# Fitting a minibinder to a DUF1937 protein

How can a small helical protein cover a surface where greasy side chains lie among charged ones? This site on a DUF1937 domain-containing protein from Halodesulfovibrio mixes leucines with several glutamates, a lysine and neutral polar groups, so a binder must displace water from very different kinds of surface.

Target sequence: MLNIYLTCPYTYSDKSICREQFDVAAQLASQVIASGELIFSPVLLGHPIILQHTSFPTTSYEEWALSAWEKIRHQAESLHSWADALLVVDLEGTSECTQVQLDIALFRKAEKPVRFVKPTHVQNQLVTLLEELKRSKLSRL

Starting binder, 70 residues: SKSEYITETLKRLSKEVKQPGKWKEVQKELLKLIADESNDFNDEQIKMTAEVSDLINRYGLKDKLEKRKQ

Predicted structure:
């Protein structure tokens, strides 16, 4: 059983882009679960929470979303040690997202596998990647 | 030393990001620092990097909102 950390860009200041980013992450996470592995993603935790802005009447959505996202990313840091591998969702803006690039650098420093997944080829690509990662983990035991 | 360079760079970026209109340049420099595989970040430098990333977002939003008022 693999512990998968899923990272992708999250454009907290734009609801429609956030929804697209969340939907891609959720579809990938569903396939990871269906393959018998475990998943964590800051975007999957954070997006439903951030959308509850209506209980926060004194700040704009953008200011609320930024503040909430910072806290969710901080909480997510503890899950790096739990994770066996990093899956990076290759979306527009991934290369410019400092948090995604930091996740990549930290997993590589910890000598944990990093794999990139494009939304358009997810099913075939994901099954193959997960099988490879499981074999690699077992050979290290 | 390389570690001193990383720390001093992160301190400089933390200050520069607060200047009007500088957050994009700071973001580019931070990305270059992260992408350099010869940089071996210690735990404190990881925290500083995360803090600079948060500052980039805060000052980027501040700049966006101020432009909206104009």
């Amino acid at each position: 059983m693999l512990n998968i950390y899923l990272t992708c860009p999250y454009t907290y200041s734009d609801k429609s882009i956030c929804r697209e980013q969340f939907d891609v992450a959720a579809q990938l996470a569903s396939q990871v679960i269906a393959s018998g592995e475990l998943i964590f993603s800051p975007v999957l935790l954070g997006h439903p929470i951030i959308l509850q802005h209506t209980s926060f009447p004194t700040t704009s959505y953008e200011e609320w979303a930024l503040s909430a996202w910072e806290k969710i990313r901080h909480q997510a840091e503890s899950l790096h040690s739990w994770a066996d591998a990093l899956l990076v969702v290759d979306l527009e803006g991934t290369s410019e997202c400092t948090q995604v690039q930091l996740d990549i650098a930290l997993f590589r420093k910890a000598e944990k596998p990093v794999r990139f997944v494009k939304p358009t080829h997810v099913q075939n690509q994901l099954v193959t990647l997960l099988e490879e990662l499981k074999r690699s983990k077992l050979s290290r035991l | 030393s390389k570690s001193e360079y990383i720390t001093e760079t992160l301190k400089r970026l933390s200050k520069e990001v607060k200047q009007p209109g500088k957050w994009k340049e700071v973001q580019k420099e931070l990305l270059k620092l992260i992408a350099d595989e010869s940089n071996d970040f210690n735990d404190e430098q990881i925290k500083m990097t995360a803090e600079v990333s948060d500052l980039i977002n805060r000052y980027g939003l501040k700049d966006k909102l101020e432009k909206r008022k104009q």

Every structure and outcome here reflects how a predictive model sees the interface, and none was measured in a laboratory. Each mutant is made from, and compared with, the reference, meaning the best design so far.

## Around target Ser13, Thr98 and Glu70

Problem: Binder Lys64, in helix 3, only grazes target Ser13. What does Lys64→Tyr do?

Solution: Little change is expected, and the reference stays. The tyrosine finds no lasting contact with the target.

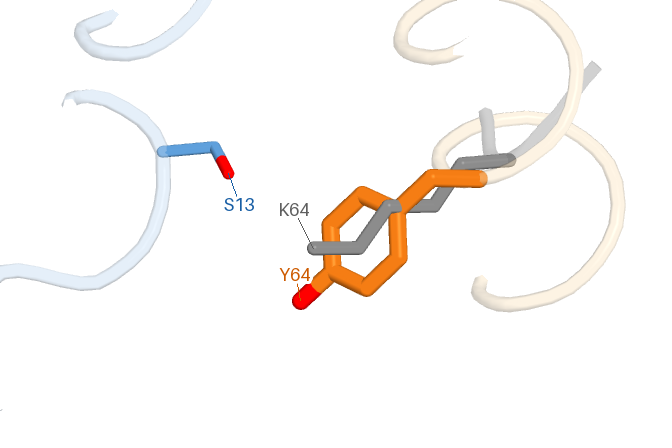
Lys64→Tyr near target Ser13, with the old side chain gray, the new one orange and the target blue. Each close-up shows one of several predicted models, with close polar atoms joined by dashes; only those that persist from model to model count as bonds in the text.

Problem: Binder Leu31, in helix 2, rests against target Glu96, Thr98 and Gln101. How does Leu31→Phe fare?

Solution: It is expected to hurt greatly. The ring touches only Gln101, and two hydrogen bonds disappear: binder Ser53 to target Thr98, and the backbone bond from binder Asn57 to target Tyr12. The larger side chain may shift the binder out of place.

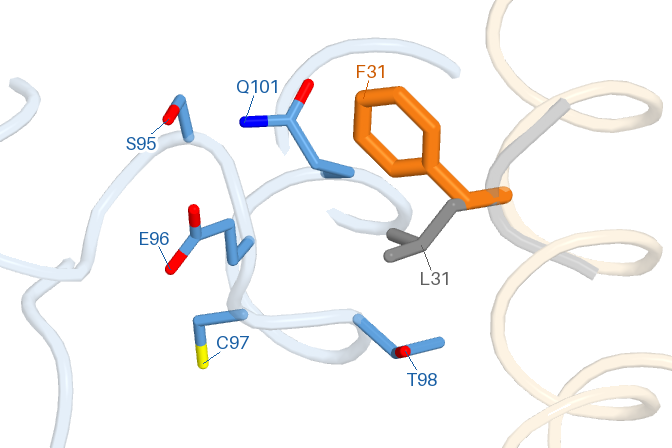
Leu31→Phe with target Glu96, Thr98 and Gln101.

Problem: Binder Asp54, in helix 3, lies against target Glu70, which is also negative. What follows from Asp54→Asn?

Solution: This mutation is expected to help, and it enters the reference. Asparagine keeps the contact with Glu70 at nearly the same size but without the charge, which probably relieves repulsion.

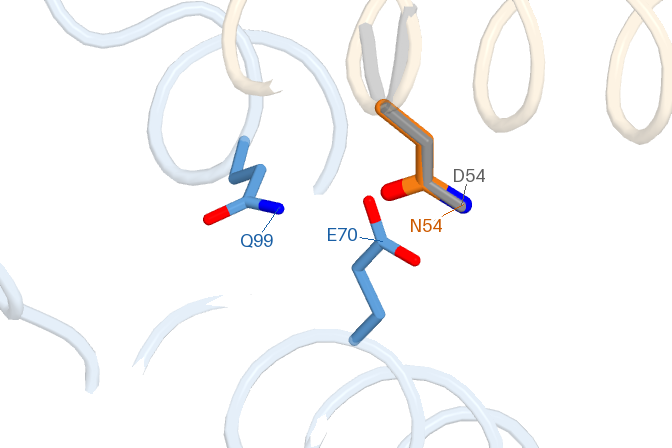
Asp54→Asn with target Glu70 and Gln99.

Problem: With Asn54 in place, binder Lys64 still just brushes target Ser13. What does Lys64→Tyr do in this setting?

Solution: Again it is expected to make little difference, so lysine stays. Tyrosine has no stable partner, suggesting that the ring adds nothing useful here.

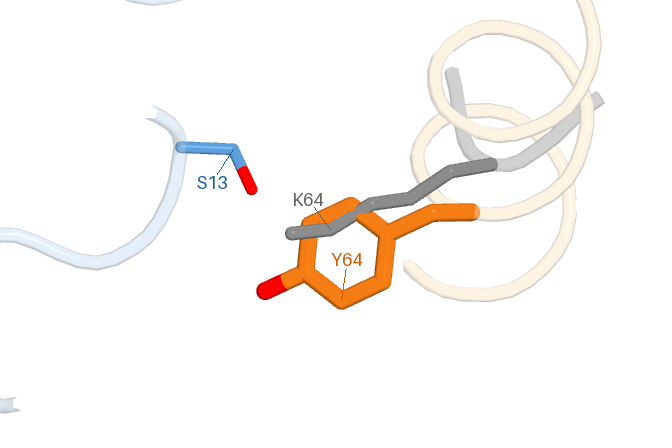
Lys64→Tyr beside target Ser13.

## Around target Leu102 and Leu66

Problem: Binder Ile34, in helix 2, sits against target Gln101 and Leu102. What is the effect of Ile34→Leu?

Solution: The swap is expected to be neutral and is not kept. Leucine meets the same two residues, so this spot seems to accept either branching pattern in a nonpolar side chain of this size.

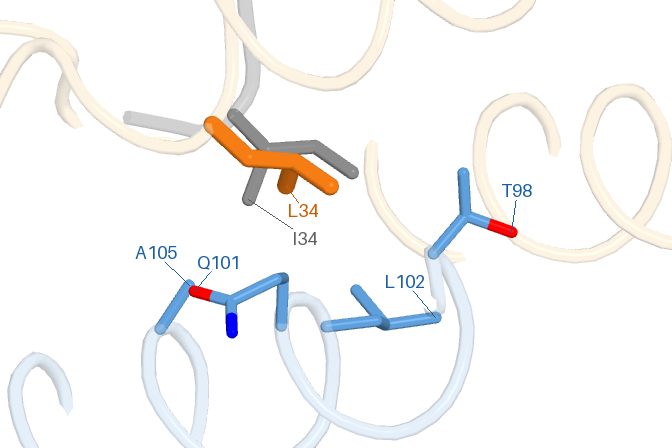
Ile34→Leu with target Thr98, Gln101, Leu102 and Ala105.

Problem: Binder Arg58, in helix 3, leans on target Leu66 and forms a salt bridge with target Glu70. What comes of Arg58→Met?

Solution: Methionine is expected to hurt. It still touches Leu66 but cannot pair with Glu70. Binder Asn57 also loses its hydrogen bond and packing with target Tyr12, and binder Leu61 parts from Leu66. Removing a positive charge beside this acidic surface may loosen that stretch of helix 3.

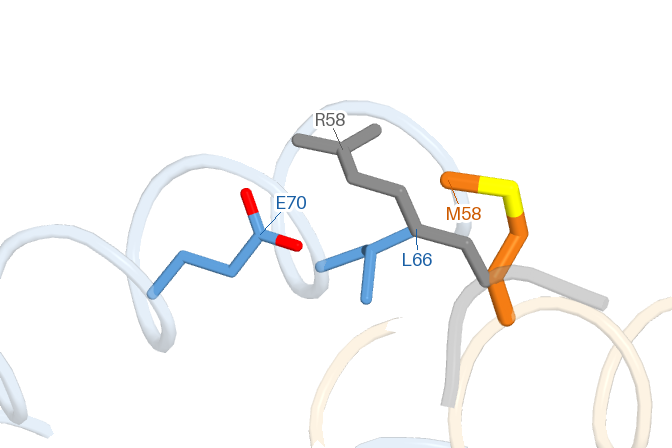
Arg58→Met with target Leu66 and Glu70.

Problem: The reference retains Arg58, against target Leu66 and Glu70. How does Arg58→Lys compare?

Solution: It is expected neither to help nor to hurt, and arginine remains. Like methionine, lysine touches Leu66 without a salt bridge. Their different outcomes suggest that a positive charge nearby matters more than the bridge itself.

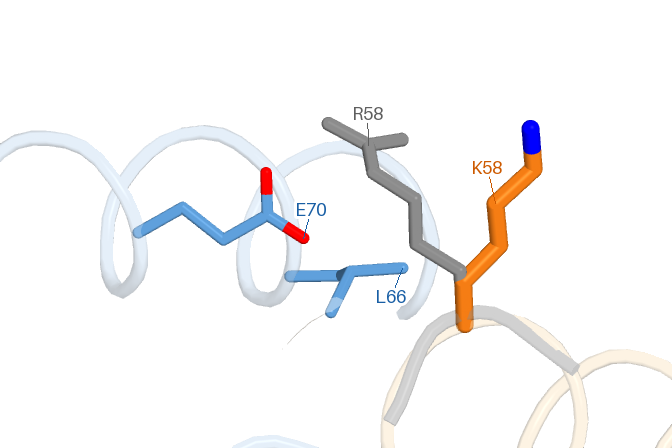
Arg58→Lys with target Leu66 and Glu70.

## The binder's helices and the target's Thr98 region

Problem: Binder Leu31 covers target Glu96, Thr98 and Gln101. What happens with Leu31→His?

Solution: The mutation is expected to hurt badly. Histidine touches Glu96 and Thr98, hydrogen-bonding to the latter's backbone and side chain. However, binder Gln27 loses its bond to the Glu96 backbone, binder Leu30 leaves Thr98, and the salt bridge to target Lys109 passes from binder Asp40 to Asp43. The new bonds apparently do not repay the disturbed fit.

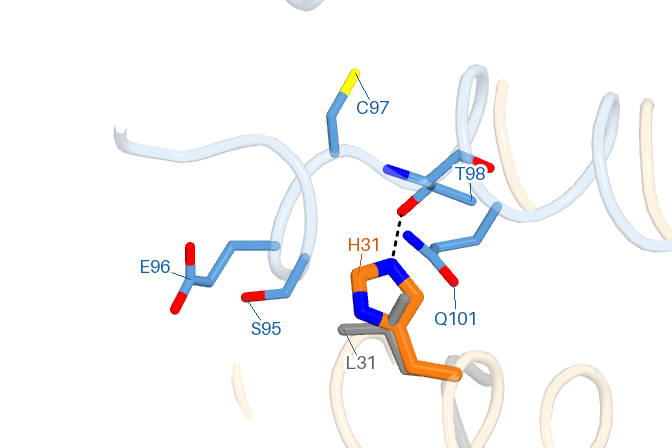
Leu31→His with target Glu96, Thr98 and Gln101.

Problem: Binder Ile34 contacts target Gln101 and Leu102. Where does Ile34→Ser lead?

Solution: Serine is expected to hurt a great deal. It keeps no consistent contact, probably because it is too short and polar to cover this patch.

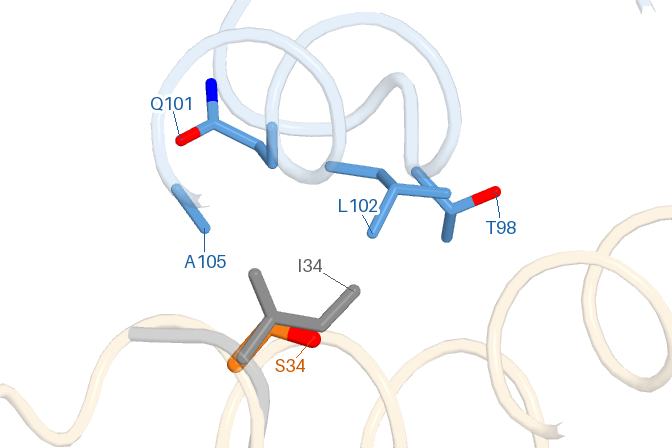
Ile34→Ser with target Thr98, Gln101, Leu102 and Ala105.

Problem: Binder Ser14, in helix 1, has no regular contact with the target. What does Ser14→Lys bring?

Solution: No real change is expected, and the reference stands. Lysine also makes no lasting contact, as suits a position away from the interface.

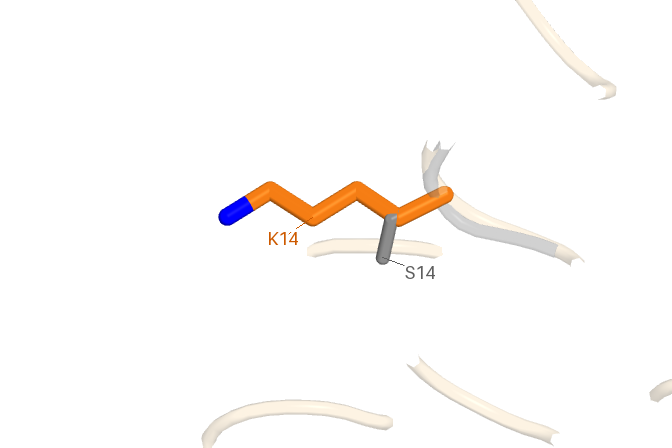
Ser14→Lys, with no target residue near enough to draw.

Problem: Binder Ser53, in helix 3, hydrogen-bonds to target Thr98. How does Ser53→Arg turn out?

Solution: It is expected to hurt severely. Arginine touches target Arg73, Thr98 and Gln99 and forms a salt bridge with target Glu77, but it puts its positive charge close to that of Arg73. The serine's bond is gone, as are those from binder Gln27 to target Glu96 and binder Asn57 to target Tyr12. Crowding and repulsion likely outweigh the new bridge.

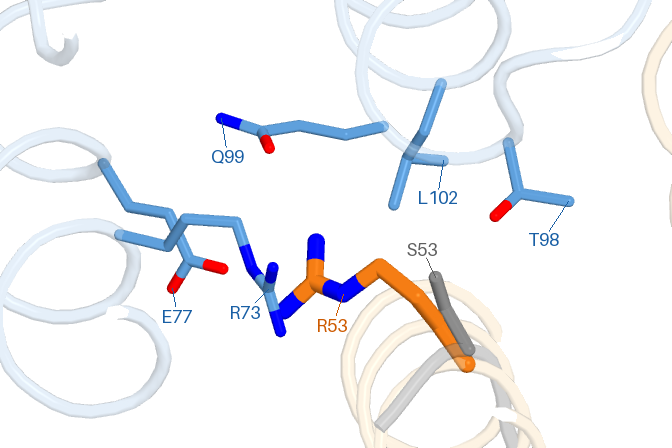
Ser53→Arg with target Arg73, Glu77, Thr98 and Gln99.

Problem: Binder Leu31 offers a nonpolar surface to target Glu96, Thr98 and Gln101. What about Leu31→Asn?

Solution: This is expected to hurt sharply. Asparagine touches only Thr98 and hydrogen-bonds to it, while binder Gln27, Ser53 and Asn57 all lose their hydrogen bonds to the target. A polar amide seems a poor replacement for leucine's packing.

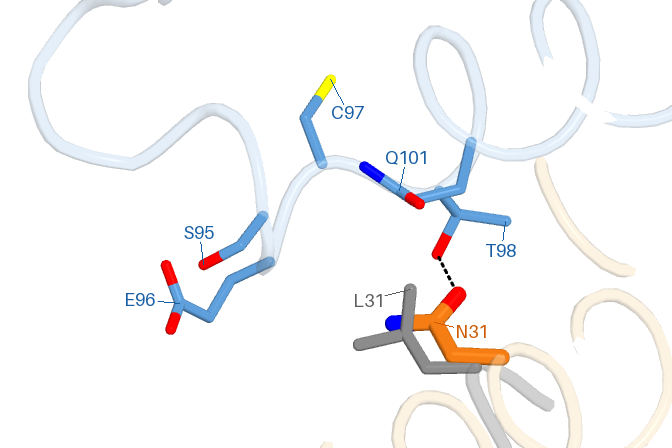
Leu31→Asn with target Glu96, Thr98 and Gln101.

Problem: At the same binder position, facing target Glu96, Thr98 and Gln101, what does Leu31→Met do?

Solution: Even methionine is expected to hurt greatly. It keeps all three contacts, although binder Ser53 loses its bond to Thr98. The contacts do not fully explain so large a drop; leucine's exact shape may matter.

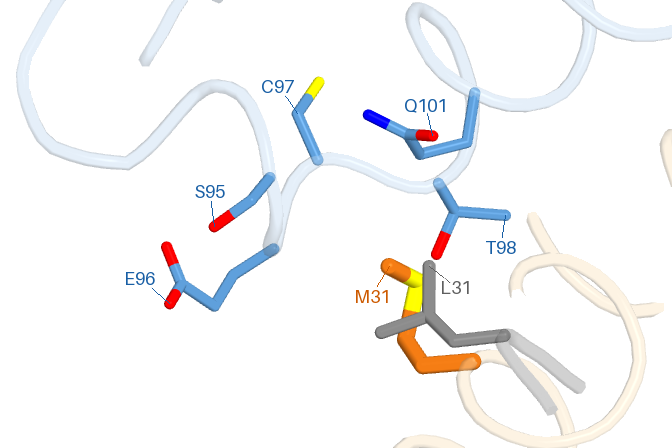
Leu31→Met with target Glu96, Thr98 and Gln101.

Problem: Binder Gln27, in helix 2, hydrogen-bonds to the backbone of target Glu96. What results from Gln27→Pro?

Solution: Proline is expected to hurt badly, and the binder can no longer be placed on the target with confidence. Proline lacks both glutamine's side-chain amide and a backbone NH, so it may remove the bond and distort the helix.

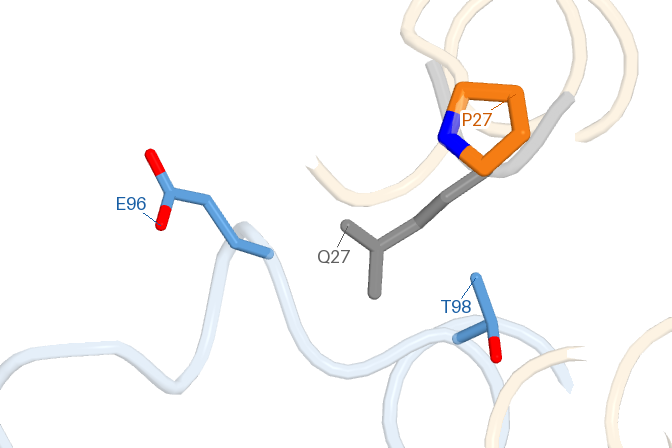
Gln27→Pro with target Glu96 and Thr98.

## Around target Glu77 and Ala105

Problem: Binder Ala50, in helix 3, lightly touches target Glu77 and Leu102. How does Ala50→Arg fare?

Solution: Arginine is expected to help, and it joins Asn54 in the reference. It lies against both residues and forms a salt bridge with Glu77. Position 50 appears to offer a route to this glutamate that avoids the disruption seen from position 53.

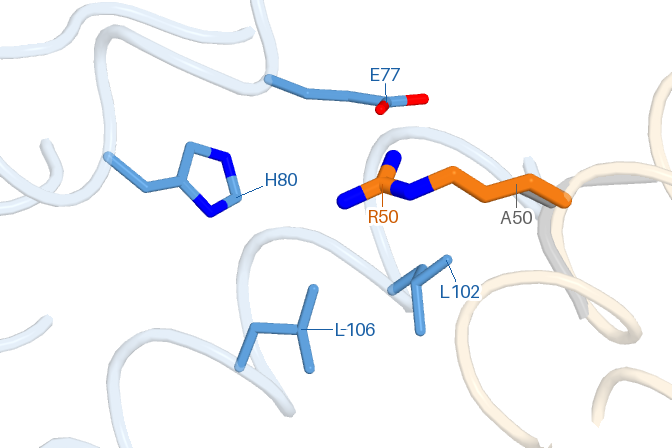
Ala50→Arg with target Glu77, His80, Leu102 and Leu106.

Problem: Binder Ser38, in helix 2, has no stable target partner. What is the effect of Ser38→Ala?

Solution: The mutation is expected to help and is carried forward. Alanine just brushes target Ala105 and Lys109, while binder Ile34 loses target Gln101 and binder Asp40 loses its salt bridge to Lys109. These contacts do not explain the gain, though alanine's preference for helices may contribute.

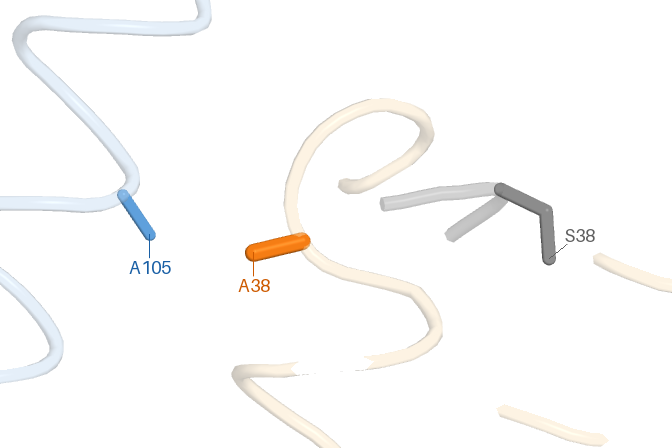
Ser38→Ala near target Ala105, with the old binder laid onto the new pose.

## The whole interface

The best design combines Asp54→Asn, Ala50→Arg and Ser38→Ala. Together they are expected to help greatly relative to the start, and the interface is predicted with confidence.

Final binder: SKSEYITETLKRLSKEVKQPGKWKEVQKELLKLIADEANDFNDEQIKMTREVSNLINRYGLKDKLEKRKQ

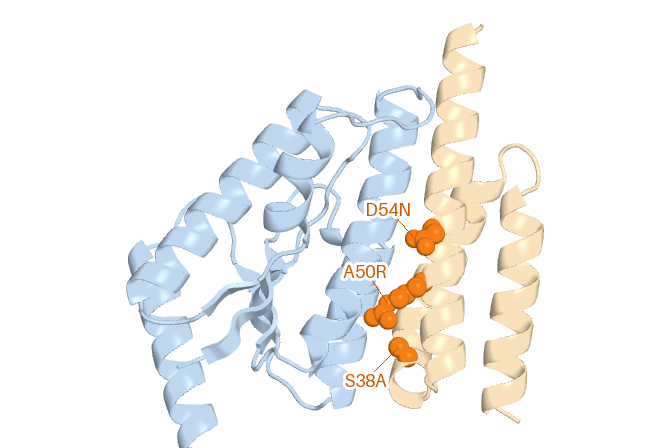
The final complex, with the target pale blue, the binder pale orange and side chains that differ from the start as orange spheres.

What does this target want from a binder? The predictions favor nonpolar packing around target Thr98, Leu102 and Leu106, supplied by binder Leu30, Leu31, Ile34, Ile46 and Thr49. Position 31 prefers leucine to every alternative tried, while position 34 accepts isoleucine or leucine. Hydrogen bonds from binder Gln27, Ser53 and Asn57 accompany this packing, and poorer mutants often lose them.

Along the acidic surface, the predictions favor arginine at binder position 50 for target Glu77, with neutral asparagine at 54 and a positive side chain at 58 near target Glu70. They also favor alanine at 38, and are indifferent to the swaps tried at 14 and 64. They argue against a negative charge at 54, proline at 27, a small polar residue at 34 and bulky arginine at 53, and against gaining a new polar bond at the cost of the surrounding fit.